The target was a metallopeptidase domain-containing protein from a Nitrososphaeria archaeon.

Target sequence: MIEEFRRRLSEAKTFGEIFELVKKAVKKTIGLHRAGLELVLMDLPNNIGAAHEVGSKIIIMNETLLEAFLQVARNKVEVNSYVFVILLHEYLHSLGYIDEEEVRYIVKRIVADVIGEDHVTYHLATNSLFDLYPELQMIGPGGIGRDTKIVRDFDRESTHYIG

Starting minibinder sequence: SGLTPAERQEKAYMVTPRMLGKRIEVANEYPHDPKKKRAGLDEIEKEALKEIKKYISEEEAKAIARRIANADILPYRV

The predicted pose of the binder on its target:
Amino acid sequence: MIEEFRRRLSEAKTFGEIFELVKKAVKKTIGLHRAGLELVLMDLPNNIGAAHEVGSKIIIMNETLLEAFLQVARNKVEVNSYVFVILLHEYLHSLGYIDEEEVRYIVKRIVADVIGEDHVTYHLATNSLFDLYPELQMIGPGGIGRDTKIVRDFDRESTHYIG
Amino acid sequence: SGLTPAERQEKAYMVTPRMLGKRIEVANEYPHDPKKKRAGLDEIEKEALKEIKKYISEEEAKAIARRIANADILPYRV
């Protein structure tokens, strides 16, 4: 299980591929699943990584912070791990987990189970982002004035049925 | 204006995430001031209505703008 998740995480090239891993991780650990989510990218304050509207299909990811992280990340695995942790957190909110402390604990447990504690994904799930990557404080916000983007291939289950 | 009904719904839909982003900014600026937060949300409702009614009926636009202003949004703080 861990080796397959690590391999697929390292090979993922799209938000949708990472999100499929997020959904698989949640299904295998706590038995919950949903479909029909959308990812929206927009510029937000640097202390906000993402957000979710309760009762909606919308996950918002901060494109400014993502681009700043791309500049300091050492490899693709770190970038994919950053996206995985954020999407896992927001996916849990979409499943009805409202309390921030509870969600952070569940994220930590899921990542330990499916990826392991000796991996950058676990460090991202259990530490402050700016503690792990202090160089983010030296990089100004990018993408100022960008249009909001919908990632339309994000949740592939909502676009394909096989009877 | 030459937009199909589906194109109008898409344009109206795209206002929602932009306005939710502005809500996140208001909540981030006034985490402990409910009066200023409420005032900011009321301004977002007015802006959302103005933008959405360009594409769909005013009745639909009012309902959507009201939902935007009263949605529960859970920010992920890094």

All structures were modeled, and the effects on binding estimated from them have not been tested by experiment.

The first variant, R67Y+R77Q, underperformed the starting design in silico. On binder helix 3, R67 had formed a salt bridge with target E53, whereas tyrosine offered a hydrogen bond and packing without the complementary charge. On the binder's strand, Q77 kept the backbone hydrogen bond to target R104 but traded contact with target I48 for a hydrogen bond to N47. The lost salt bridge was a plausible cost, although the mutations were not separated. The starting design remained the incumbent.

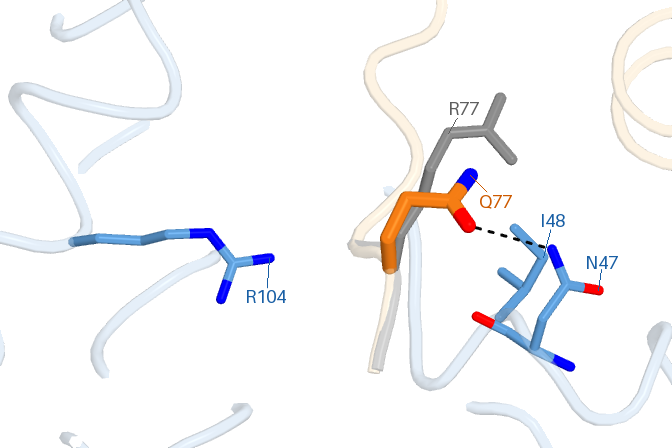
R77Q is shown with target N47, I48 and R104, with the old side chain in gray, the new one in orange and target residues in blue. Each close-up shows one of several predicted models, with close polar atoms joined by dashes; the description keeps to bonds found in a majority of the models.

L20D was predicted to be deleterious. L20, on binder helix 1, had rested against target E53, and aspartate put a negative charge beside that glutamate and against the nonpolar target I60. Binder Y13 and P17 gained some packing, while binder I24 lost touch with target I48 and A51. Repulsion between the carboxylates probably contributed to the penalty.

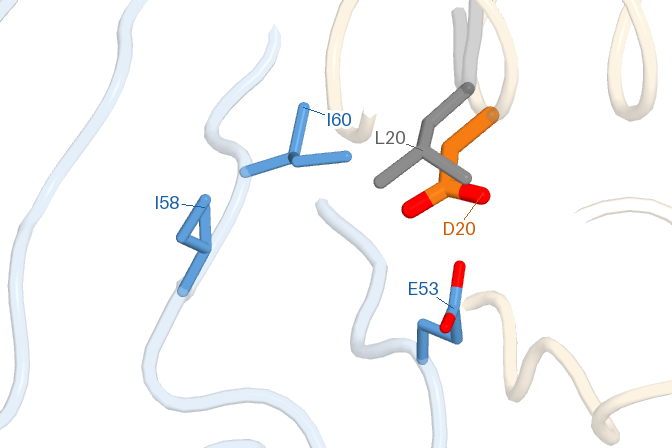
L20D is shown with target E53, I58 and I60.

E25W outperformed the incumbent in silico by a wide margin. The glutamate on binder helix 1 had touched only target P45. Tryptophan lay across D43, L44 and P45 of that target loop and hydrogen-bonded to the backbone of D43. An indole combines a broad flat face with an NH donor, which likely suited this stretch of loop. At the binder's C-terminus, V78 also gained backbone hydrogen bonds to target S128 and L129. This variant became the incumbent.

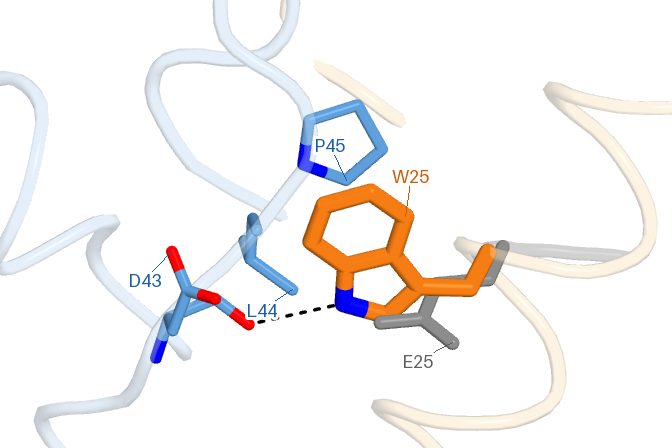
E25W is shown with target D43, L44 and P45.

Predicted affinity was lower for M14V+L74M. On binder helix 1, M14 had packed against target I150, which the shorter valine only grazed. On the binder's strand, M74 preserved leucine's backbone pairing with target H52 and its contacts with V54, H93 and I98. Binder R77 also lost contact with target I48. The reduced reach at position 14 was a reasonable suspect, but a cost from the more flexible methionine at 74 could not be excluded.

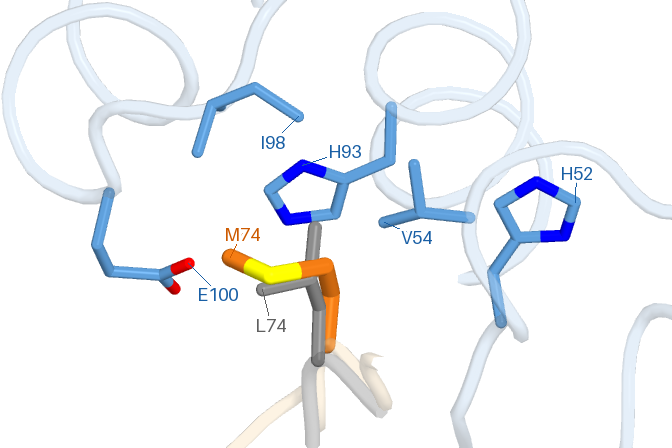
L74M is shown with target H52, V54, H93, I98 and E100.

D72I was predicted to be neutral and was not kept. In the loop leading into the binder's strand, both residues touched target V54 and formed a backbone-to-backbone hydrogen bond with it. Such a bond needs no particular side chain, which may explain why exchanging a charge for a hydrocarbon mattered so little.

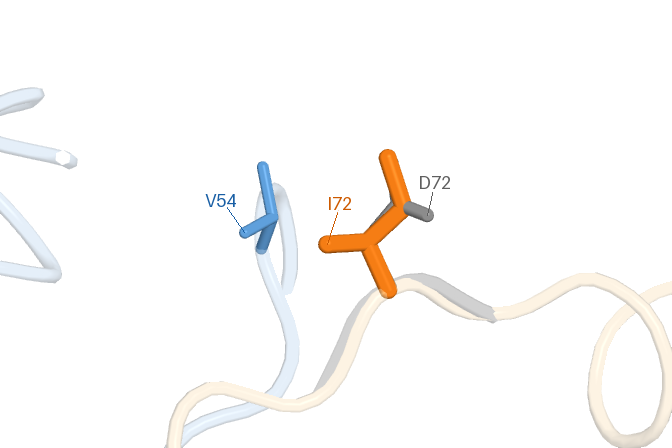
D72I is shown with target V54.

E10V+R77W was inferior by the score. E10, on binder helix 1, had formed a salt bridge with target R152 in the starting model, but it had no persistent partner in the incumbent, and valine found none either. Binder W77 retained arginine's contacts and added packing against target N47, while binder V78 lost its hydrogen bonds to target S128 and L129. The bulky ring may have disturbed the C-terminus, or valine, a poor helix former, may have weakened helix 1.

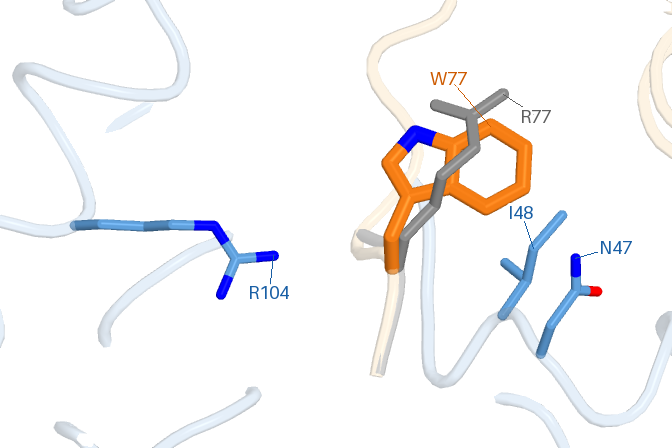
R77W is shown with target N47, I48 and R104.

E10A+L20F was expected to hurt binding. Neither residue at binder position 10 engaged the target consistently. Binder F20 stayed against target E53 and reached I60 as well, and the only loss was the hydrogen bond from binder V78 to target S128. The ring may have been too large for the site, but the contacts gave no clear explanation, and neither mutation was examined alone.

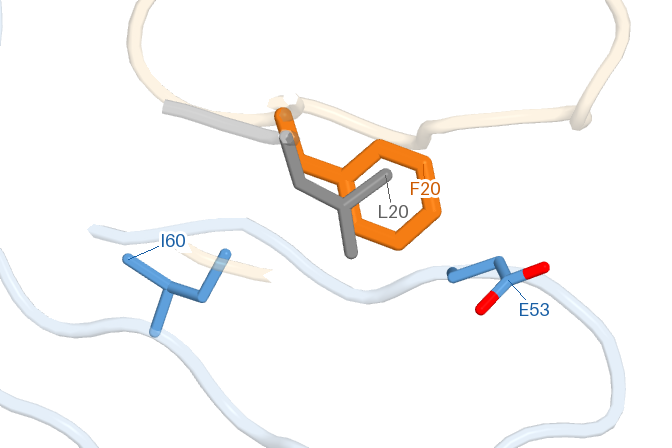
L20F is shown with target E53 and I60.

P75V left predicted affinity about the same, so proline stayed. Both residues at this position on the binder's strand leaned on target I48. Elsewhere, binder Y13 and M14 picked up target I150 and T148, respectively, while binder I24 and R77 lost target I48 and binder V78 lost its bond to target S128. These shifts may have offset one another, and the proline ring appeared dispensable.

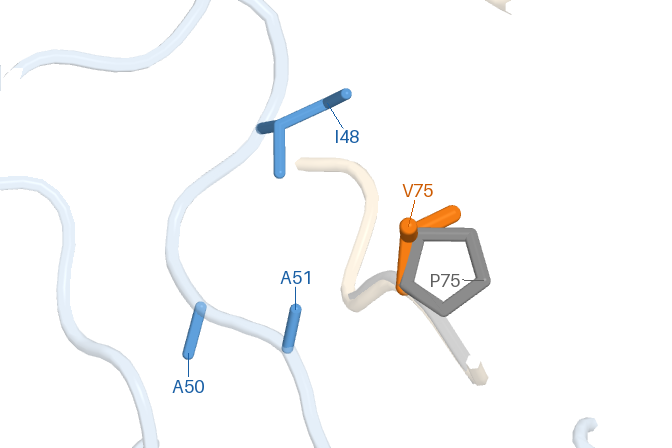
P75V is shown with target I48, A50 and A51.

W25Q was predicted to be strongly deleterious. Like the original glutamate, glutamine touched only target P45, giving up the packing on D43 and L44 and the hydrogen bond to the D43 backbone. Contacts that had arrived with tryptophan also disappeared, namely binder I24 with target P45 and binder V78 with target S128 and L129. Because glutamine is uncharged, this suggested that the earlier gain had come from the indole itself more than from removing a negative charge.

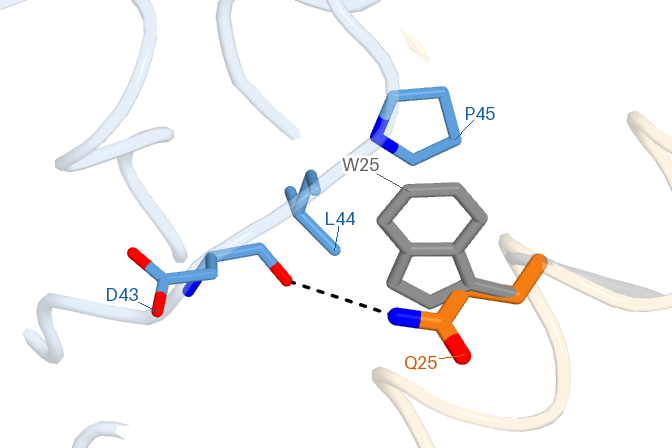
W25Q is shown with target D43, L44 and P45.

L74I performed on a par with the incumbent in silico and was not adopted. Isoleucine maintained the backbone pairing with target H52 and the packing against V54, H93 and I98, and it also touched target E100. The site seemed to accept either branched aliphatic side chain, with no evident reward for the extra contact.

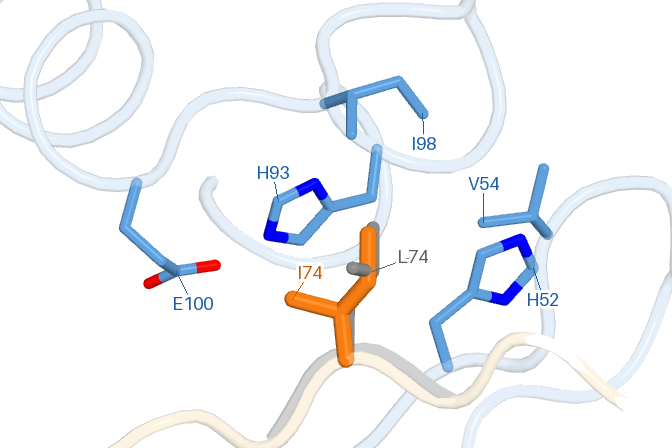
L74I is shown with target H52, V54, H93, I98 and E100.

R77D was expected to neither help nor hurt, and arginine was retained. Aspartate replaced packing on target I48 with a hydrogen bond to target N47, while the backbone bond to target R104 persisted. Tolerance of a full charge reversal implied that this binder position worked mainly through its main chain. Binder V78 again lost its bond to target S128, so that bond alone appeared to matter little.

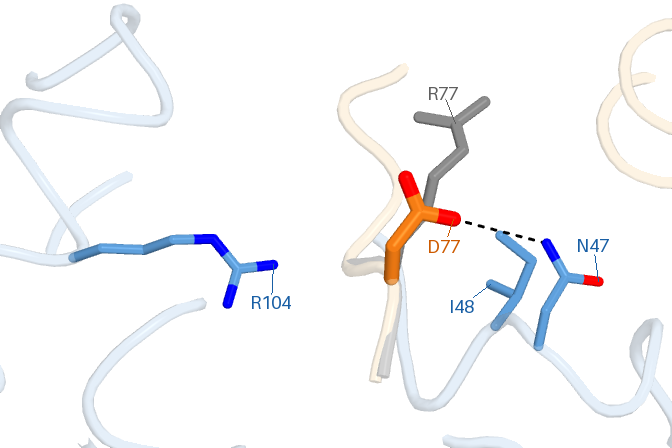
R77D is shown with target N47, I48 and R104.

K62I was comparable to the incumbent by the score and was set aside. Neither lysine nor isoleucine at this position on binder helix 3 made a lasting contact with the target, consistent with the lack of effect. The salt bridge between binder E10 and target R152 reappeared in the model without any net predicted benefit.

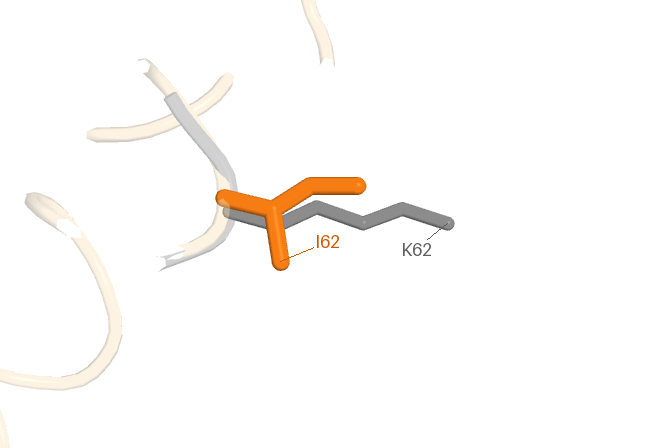
K62I is shown, with no target residue near enough to be drawn.

Predicted affinity was higher for P17L+L20I. On binder helix 1, P17 had touched only target V40, whereas leucine spanned V40, T148 and I150. Binder I20 merely brushed target E53, I58 and I60. Nearby, binder Y13, M14 and N28 gained packing on target I150, T148 and I48, respectively, while Y13 lost target K57 and binder I24 lost target P45 and I48. Leucine plausibly covered a largely nonpolar patch better, and replacing proline may have favored the helix, but the credit belonged to the pair. Both mutations joined E25W in the new incumbent.

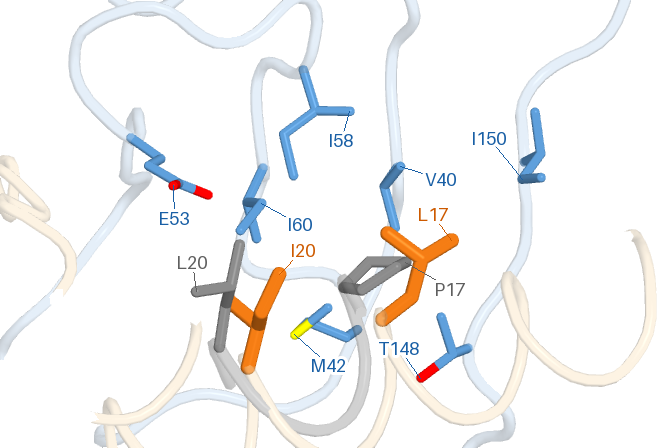
P17L+L20I is shown with target V40, M42, E53, I58, I60, T148 and I150.

R77Y was predicted to be neutral and was not carried forward. In this incumbent, binder R77 contributed only its backbone hydrogen bond to target R104. Tyrosine kept that bond and added packing against target N47 and I48. As with aspartate, the result suggested that side-chain contacts here were worth little.

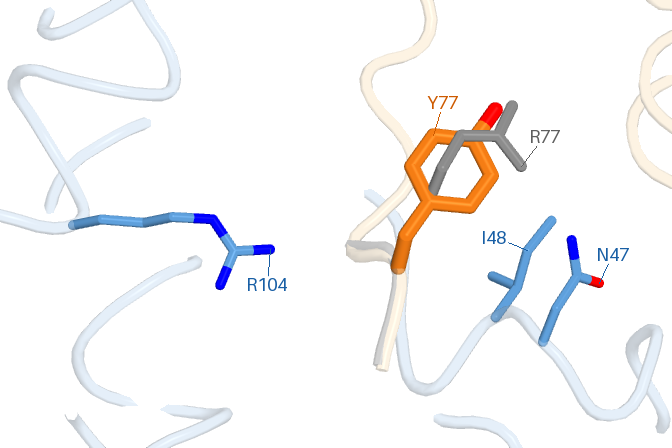
R77Y is shown with target N47, I48 and R104.

With D72N, predicted affinity was essentially unchanged, and the incumbent stood. Asparagine reproduced both the backbone pairing and the packing with target V54. Acidic, amide and aliphatic side chains had now fared alike at this binder position, strengthening the inference that the backbone did the work.

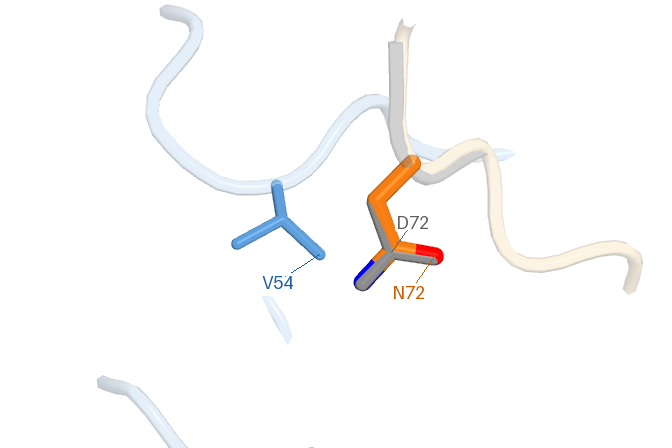
D72N is shown with target V54.

L17Y underperformed the incumbent in silico. Tyrosine still touched target V40, but it met I58 in place of T148 and I150, and binder Y13 lost its packing against target E38. The longer, rigid, polar-tipped side chain probably could not settle where leucine had. Aromatic bulk, so well suited to binder position 25, appeared to be a poorer match here.

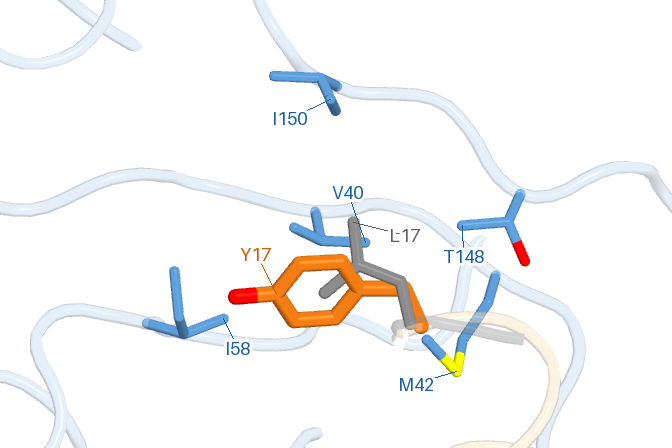
L17Y is shown with target V40, M42, I58, T148 and I150.

P75E was about level with the incumbent by the score and was not kept. Glutamate lay against target I48, as proline and valine had, presumably through the nonpolar base of its side chain. The added charge found no partner and carried no apparent penalty.

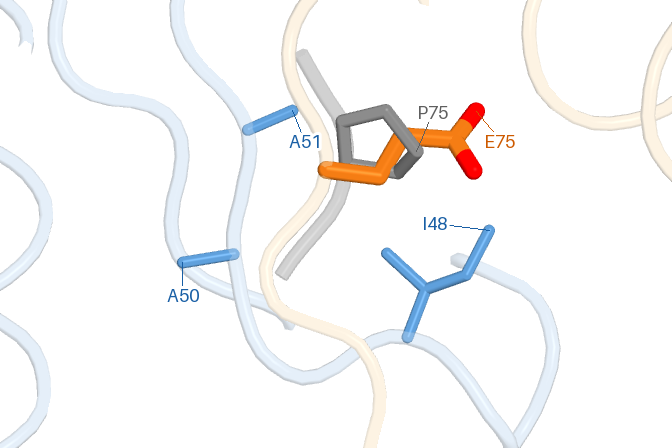
P75E is shown with target I48, A50 and A51.

The best design overall carried P17L+L20I+E25W. It far outperformed the starting design in silico, and its interface was modeled with confidence.

Final minibinder sequence: SGLTPAERQEKAYMVTLRMIGKRIWVANEYPHDPKKKRAGLDEIEKEALKEIKKYISEEEAKAIARRIANADILPYRV

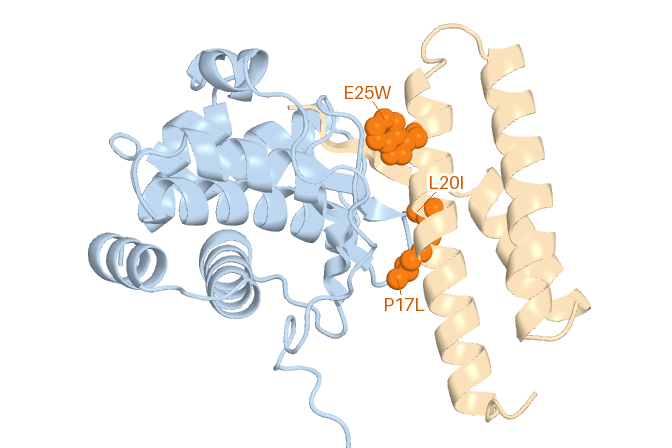
The final complex is shown with the target in pale blue, the binder in pale orange and the side chains changed by P17L+L20I+E25W as orange spheres.

Taken together, the predictions favored a binder that held this target with both a helix face and a paired strand. On helix 1, the clearest preference was for tryptophan at 25, covering target D43, L44 and P45 and bonding to the loop's backbone; glutamate and glutamine were far inferior by the score. Leucine at 17, introduced together with isoleucine at 20, was favored for the patch formed by target V40, T148 and I150. Binder Y13 and M14 shared that patch, with Y13 also hydrogen-bonding to target E38. Farther along the helix, binder I24 met target L44 and binder N28 bonded to target N47.

In and around the strand, the models relied on backbone hydrogen bonds from binder positions 72, 74, 76 and 78 to the target segment running from N47 to V54. Leucine or isoleucine served at 74, against target V54, H93 and I98. Binder Y76 packed against target A50, I86 and H89, and binder V78 against target L65, L129 and F130, although neither was varied. Binder positions 72, 75 and 77 tolerated quite different single substitutions without predicted gain.

The predictions argued against aspartate at binder position 20, beside target E53, and against tyrosine at 17. More tentatively, since the evidence came from paired mutations, they favored keeping binder R67 opposite target E53, keeping a long nonpolar side chain at 14, and avoiding phenylalanine at 20.